The target was bis(5'-nucleosyl)-tetraphosphatase (symmetrical) from Treponema: MDTETLERVRKYALVAESPGRYEHSLRVADTARELCETYNFDGDKGYFAGLAHDICKDMSPHMILSMVANDGKPITSIEKEKPALLHGRAAAALLKKDFGVTDNEILEAVSVHTFGAPDMGNLAKILYVADKIEPGRPQVTEEYLDRLSNLSLDELVIFVLKENIEYLETRGKKISPATRKLLSALEG

The starting design was a 65-residue minibinder: NKERIRELEALKARLFTDLVIAYHNNQVFKDAGDTKNAAATARIVETLEDTILAIKKEIRELKAQ

The site was a mostly helical surface, where target Tyr12, Leu14, Val15, Ala16, Met63 and Phe99 offered nonpolar packing, and Glu4, Arg8, Lys11, Lys97 and Asp98 supplied charge. The binder's first helix covered target Tyr12, Met63 and the region around Asp98, while its second ran past target Lys11, Leu14 and Val15.

All structures and mutation effects were inferred from computational predictions, not measured. Each variant was built on the best design so far, the incumbent, and compared with it.

## Variant 1: Tyr23Ile, Lys30Gln, Leu53Val

Binder Tyr23 lay against target Tyr12 and Phe99, binder Lys30 formed a salt bridge with target Glu4, and binder Leu53 covered target Leu14 and Val15. Carrying Tyr23Ile, Lys30Gln and Leu53Val, the binder was predicted to be severely impaired in binding relative to the starting design.

No reliable pose emerged. Removing a charge while shrinking two packing residues may have cost too much, but the effects could not be separated.

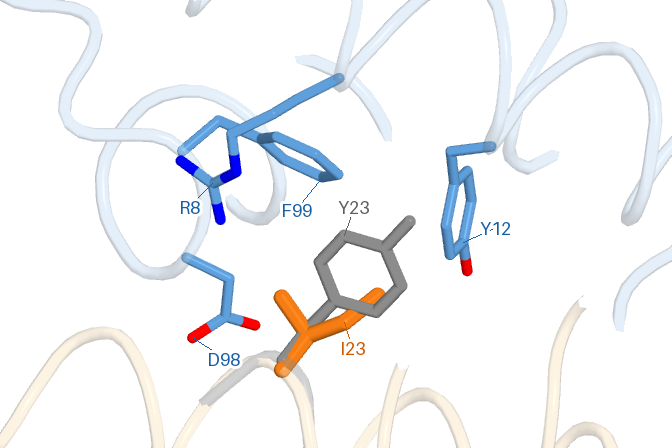
Tyr23Ile is overlaid on the earlier pose, with the old side chain gray, the new one orange, and target Arg8, Tyr12, Asp98 and Phe99 blue. In every panel, a dashed line is a polar contact in that particular model; the text counts only contacts that most of the models share.

## Variant 2: Thr17Met, Gln27Glu

Binder Thr17 only grazed target Met63, whereas binder Gln27 hydrogen-bonded to target Arg8 and rested on Asp98, Phe99 and Gly100. Against the target, the Thr17Met and Gln27Glu variant performed worse than the incumbent in the prediction.

Its placement was uncertain. A new carboxylate beside target Asp98 could plausibly have been repelled.

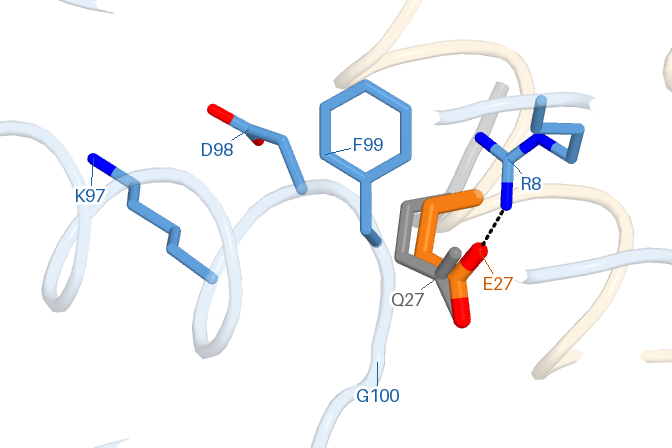
Gln27Glu is shown with target Arg8, Lys97, Asp98, Phe99 and Gly100.

## Variant 3: Tyr23Phe, Lys30Tyr

The ring of binder Tyr23 met target Tyr12 and Phe99, and binder Lys30 paired with target Glu4 while lying near the like-charged Arg8. The model suggested that Tyr23Phe with Lys30Tyr greatly hindered recognition of the target.

It found no convincing arrangement. Since phenylalanine preserved the ring, losing the salt bridge seemed the likelier cause.

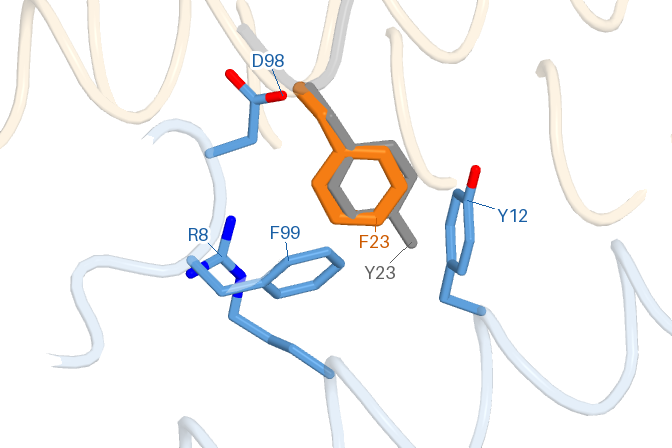
Tyr23Phe is shown with target Arg8, Tyr12, Asp98 and Phe99.

## Variant 4: Thr17Phe, Leu19Asp

Binder Thr17 brushed target Met63, and binder Leu19 lightly touched target Tyr12 and Val15. Put simply, Thr17Phe with Leu19Asp was expected to make the binder stick less tightly.

The complex was too uncertain to interpret, although aspartate near a nonpolar patch may have paid a penalty for shedding water.

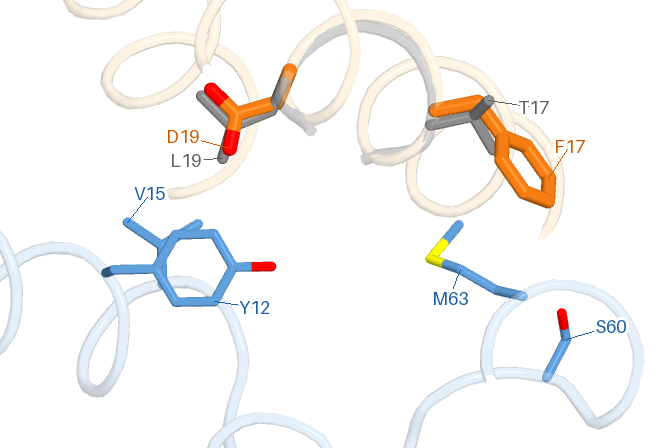
Leu19Asp and Thr17Phe are overlaid on the earlier pose beside target Tyr12, Val15, Ser60 and Met63.

## Variant 5: Glu49Met

In the binder's second helix, Glu49 leaned on target Lys11 and Val15 and formed a salt bridge with that lysine. With the incumbent as the baseline, Glu49Met raised predicted affinity, and the mutation was carried forward.

Methionine kept both packing partners without the salt bridge, while binder Phe16 lost contact with target Val15. The valine and the lysine's hydrocarbon stem probably suited a flexible nonpolar neighbour better than a carboxylate.

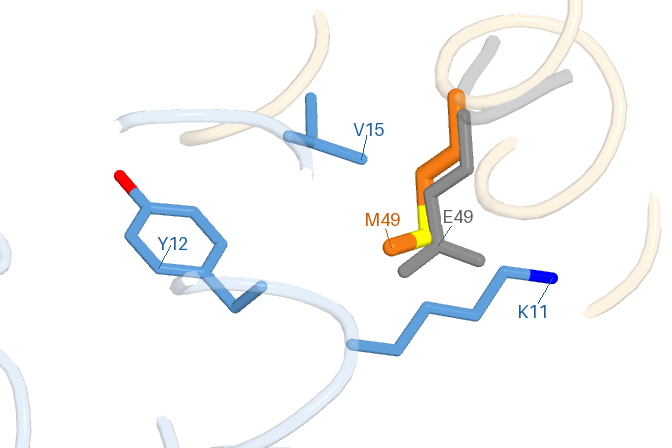
Glu49Met is shown with target Lys11, Tyr12 and Val15.

## Variant 6: Tyr23Glu, His24Arg

Binder Tyr23 sat against target Tyr12 and Phe99, and binder His24 touched and hydrogen-bonded to target Asp98. The computed binding outlook for Tyr23Glu with His24Arg was strongly negative.

The binder could not be placed with confidence. A charge facing two aromatic rings was a likely liability, and arginine may also have fitted poorly.

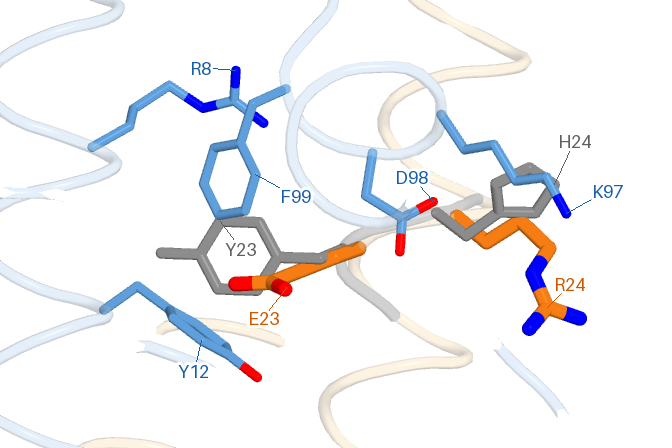
Tyr23Glu and His24Arg are overlaid on the earlier pose beside target Tyr12, Lys97, Asp98 and Phe99.

## Variant 7: Tyr23Phe, Asp31Glu

Binder Tyr23 contacted target Tyr12 and Phe99, while binder Asp31 had no consistent partner. Carrying Tyr23Phe and Asp31Glu, the binder was improved in predicted binding and became the incumbent.

Binder Phe23 kept both aromatic neighbours and added target Arg8. Binder Glu31 just reached target Gly100, and binder Gln27 lost its packing on target Phe99. Neither mutation could be credited alone, but the tyrosine hydroxyl appeared dispensable, casting further suspicion on Lys30Tyr in variant 3.

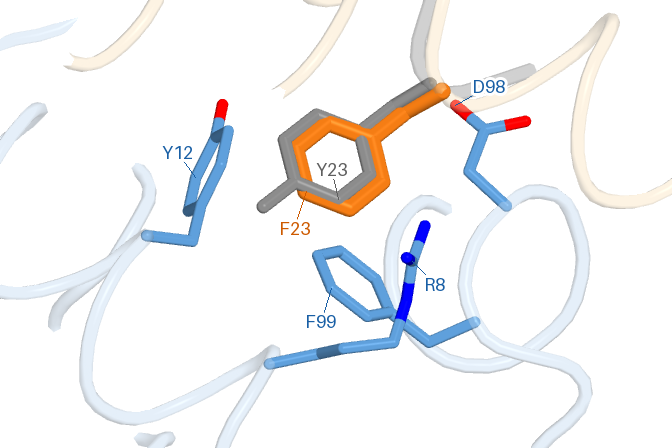
Tyr23Phe appears among target Arg8, Tyr12, Asp98 and Phe99.

## Variant 8: Phe23Asp, Met49Phe

Binder Phe23 nestled against target Arg8, Tyr12 and Phe99, and binder Met49 against target Lys11 and Val15. The Phe23Asp and Met49Phe variant was predicted to perform far worse than the incumbent.

No dependable pose was obtained. As in variant 6, an acid at binder position 23 probably clashed with the aromatic surroundings, though a rigid ring at 49 may have contributed.

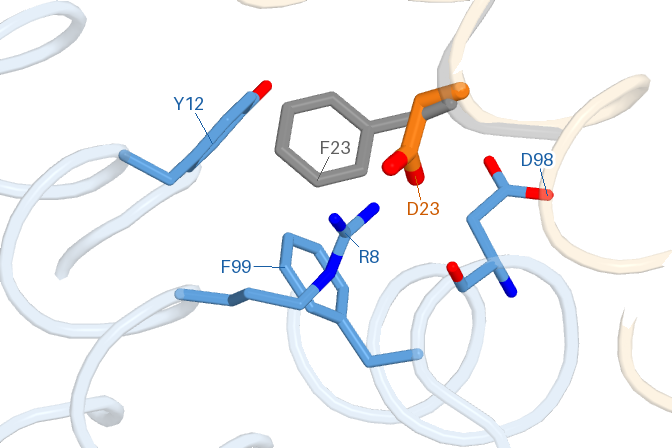
Phe23Asp is overlaid on the earlier pose beside target Arg8, Tyr12, Asp98 and Phe99.

## Variant 9: His24Asn, Lys56Tyr

Binder His24 lay on target Lys97 and Asp98, hydrogen-bonding to the latter. Binder Lys56 donated hydrogen bonds to the backbone of target Leu14, Val15 and Glu17. The model suggested that His24Asn with Lys56Tyr severely hindered recognition.

The geometry remained unresolved. Lysine's ammonium group can serve several carbonyls at a helix end, a role tyrosine probably could not fill.

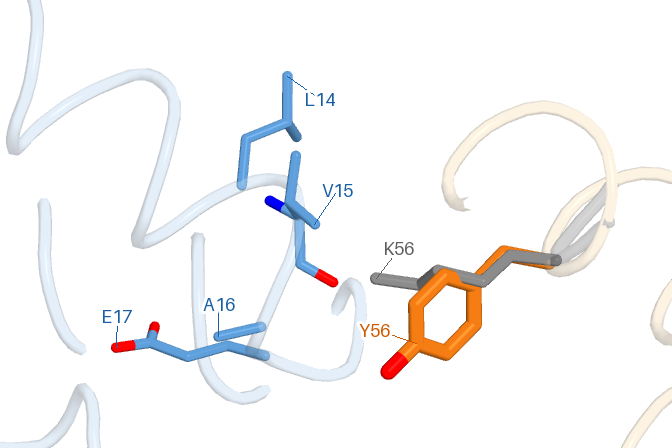
Lys56Tyr is overlaid on the earlier pose beside target Leu14, Val15, Ala16 and Glu17.

## Variant 10: Lys30Asn, Leu53Arg

Binder Lys30 paired with target Glu4, and binder Leu53 covered target Leu14 and Val15. Lys30Asn with Leu53Arg was expected to make the binder stick much less tightly.

There was no trustworthy pose to inspect. Either removing the ion pair or putting a charge on the nonpolar patch could have been responsible.

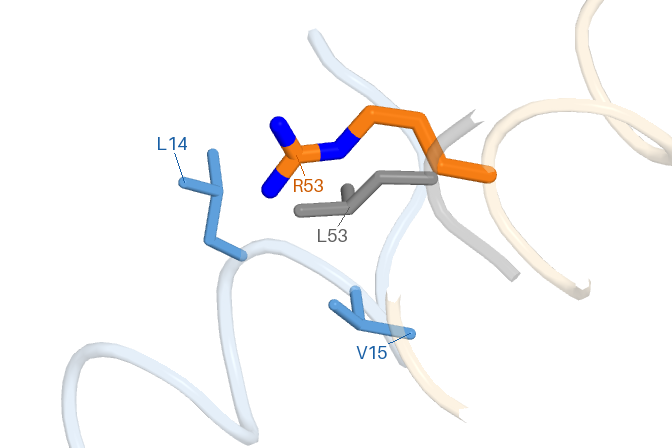
Leu53Arg is shown with target Leu14 and Val15.

## Variant 11: Gln27His

In the incumbent, binder Gln27 rested on target Asp98. From that baseline, Gln27His sharply lowered predicted affinity.

Histidine instead touched and hydrogen-bonded to target Lys97. Binder Met49 gained contact with target Tyr12, but binder His24 lost its packing on target Asp98, and binder Asn26 its hydrogen bond to target Arg8. The ring seemed to make its own bond at its neighbours' expense.

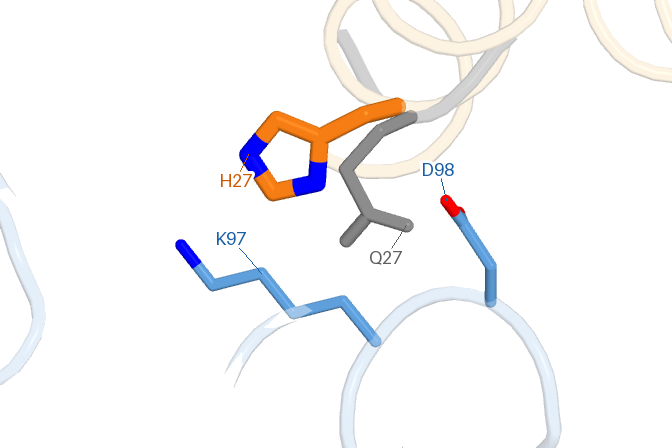
Gln27His is shown with target Lys97 and Asp98, with the old binder overlaid on the new pose.

## Variant 12: Met49Leu

Binder Met49 lay across target Lys11 and Val15. The computed binding outlook for Met49Leu was negative.

Leucine kept both partners, and binder Gln27 regained target Arg8 and Phe99. However, binder Phe16 left target Met63, and binder Asp50 lost its salt bridge to target Lys11. The branched side chain may have shifted the binder's seating, suggesting that shape mattered as well as hydrophobicity.

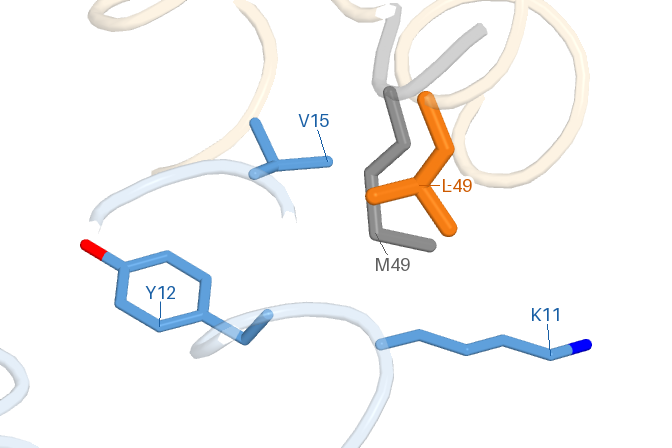
Met49Leu is shown with target Lys11, Tyr12 and Val15.

## Variant 13: Glu31Leu, Lys56Arg

Binder Glu31 skimmed target Gly100, while binder Lys56 bonded to the backbone of target Leu14, Val15 and Glu17. Carrying Glu31Leu and Lys56Arg, the binder was impaired in modelled binding relative to the incumbent.

Binder Leu31 found no lasting contact. Binder Arg56 reached target Pro19 but retained only the backbone bond to target Leu14. Preserving the charge was apparently not enough to preserve lysine's bonding geometry.

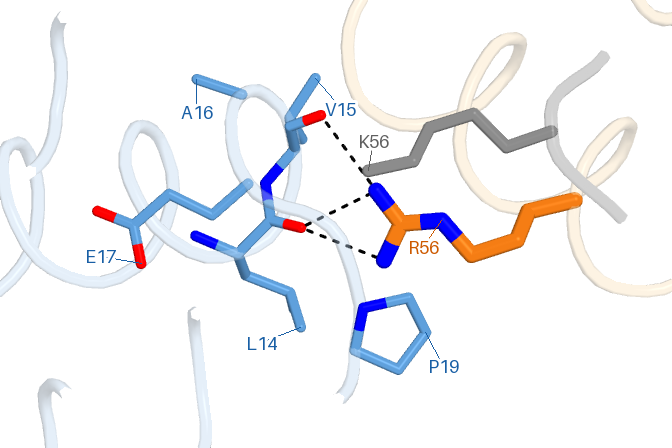
Lys56Arg is shown with target Leu14, Val15, Glu17 and Pro19.

## Variant 14: Gln27Asn

Gln27Asn shortened the binder side chain that rested on target Asp98. Against the target, this variant was predicted to perform worse than the incumbent.

Asparagine hydrogen-bonded to the backbone of target Lys97, and binder Phe16 regained target Val15. Yet binder His24 lost its hold on target Asp98, and binder Asn26 its bond to target Arg8. As with histidine, engaging target Lys97 seemed to disturb the surrounding polar network.

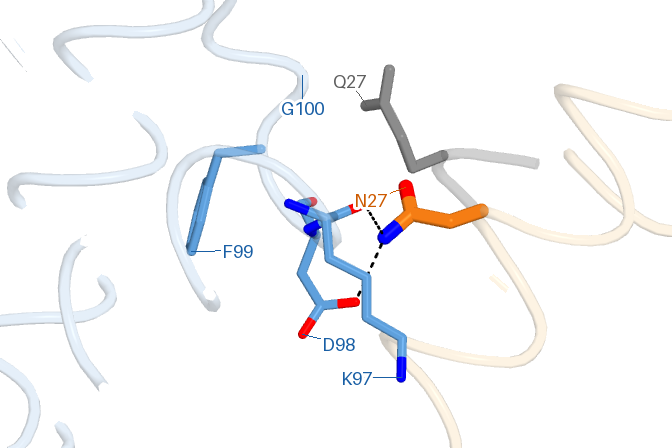
Gln27Asn is shown with target Lys97, Asp98, Phe99 and Gly100.

## Variant 15: Asn26Trp, Leu53Ile

Binder Asn26 hydrogen-bonded to target Arg8, and binder Leu53 spanned target Leu14 and Val15. The model suggested that Asn26Trp with Leu53Ile greatly hindered recognition.

Tryptophan leaned on target Arg8 without the hydrogen bond, and isoleucine reached only target Val15. Both losses may have mattered, and renewed contact between binder Phe16 and target Val15 did not compensate.

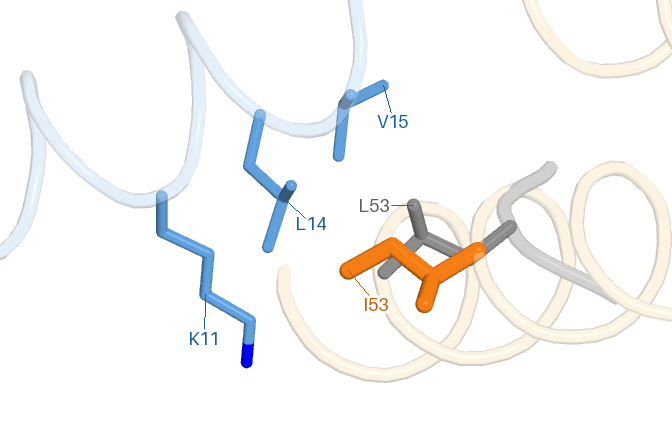
Leu53Ile is shown with target Lys11, Leu14 and Val15.

## Variant 16: Arg6Lys, Val20Tyr, Phe23Val

Binder Arg6 had no regular target contact, binder Val20 touched target Met63, and binder Phe23 met target Arg8, Tyr12 and Phe99. Together, Arg6Lys, Val20Tyr and Phe23Val were expected to make the binder stick more tightly, and all three were kept.

Binder Lys6 remained unengaged. Binder Tyr20 spread across target Tyr12, Met59 and Met63, while binder Val23 retained only target Phe99. Binder Gln27 recovered target Arg8 and Phe99, and binder Phe16 exchanged target Tyr12 and Met63 for Val15. Moving the aromatic ring one helical turn may have covered the patch better, although no mutation was tested alone.

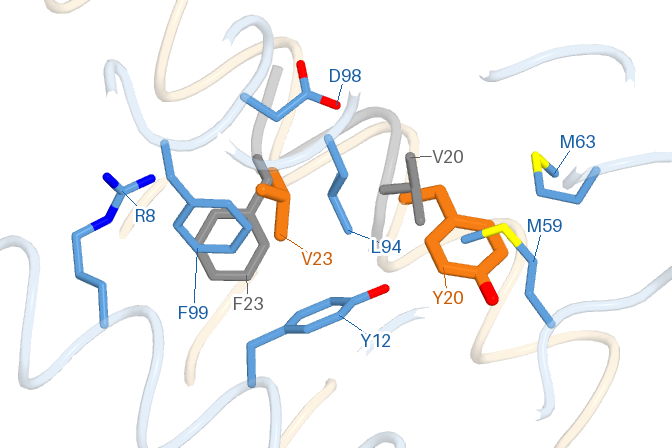
Phe23Val and Val20Tyr are shown with target Arg8, Tyr12, Met59, Met63 and Phe99.

## Variant 17: Phe16Met, His24Lys

Binder Phe16 covered target Val15 and Ala16, and binder His24 lay on target Lys97 and hydrogen-bonded to target Asp98. Relative to the incumbent, Phe16Met with His24Lys lowered predicted affinity.

Methionine touched only target Ala16, and lysine rested on target Asp98 without a hydrogen bond. The flexible chains probably fitted less well than the rings they replaced.

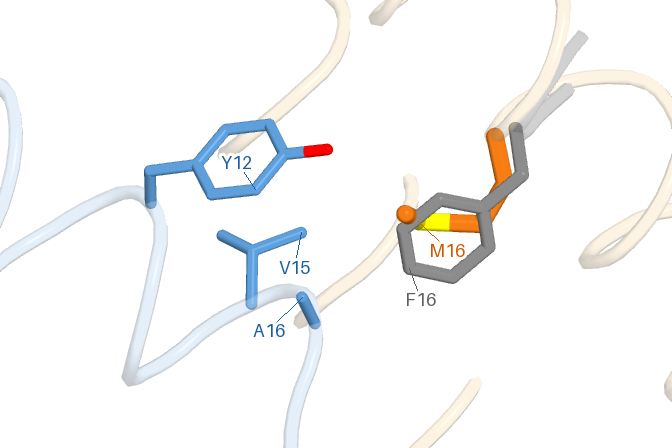
Phe16Met is shown with target Tyr12, Val15 and Ala16.

## The final design and the target's preferences

Variant 16 was the best design overall: NKERIKELEALKARLFTDLYIAVHNNQVFKEAGDTKNAAATARIVETLMDTILAIKKEIRELKAQ

It carried Arg6Lys, Val20Tyr, Tyr23Val, Asp31Glu and Glu49Met relative to the start. Its predicted binding was far better, and its interface was modelled with confidence.

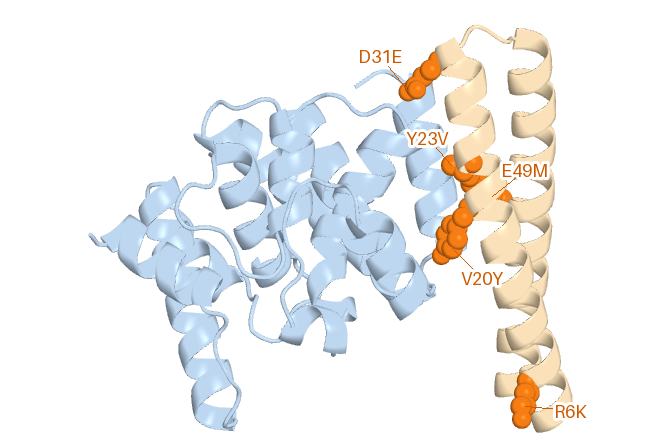
The final complex is shown with the target pale blue, the binder pale orange, and side chains that differ from the start as orange spheres.

The predictions favored a nonpolar centre. On the binder's first helix, Phe16, Leu19, Tyr20 and Val23 together covered target Tyr12, Val15, Ala16, Met59, Met63 and Phe99. On its second, Met49, Ile52 and Leu53 gathered around target Val15. Single mutations supported methionine at 49 over both glutamate and leucine.

Around that centre, they favored polar side chains of the right reach. Binder Gln27 had the most direct support, outperforming histidine and asparagine within a network that joined binder His24 to target Asp98 and binder Asn26 to target Arg8. The best design also paired binder Lys30 with target Glu4, binder Glu46 and Asp50 with target Lys11, and binder Lys56 with the target backbone at Leu14, Val15 and Glu17.

Less certainly, because these mutations came in combinations, the predictions argued against acids at binder positions 19, 23 and 27, a bulky ring at 26, and replacing binder His24, Lys30, Leu53 or Lys56, even with a close chemical relative.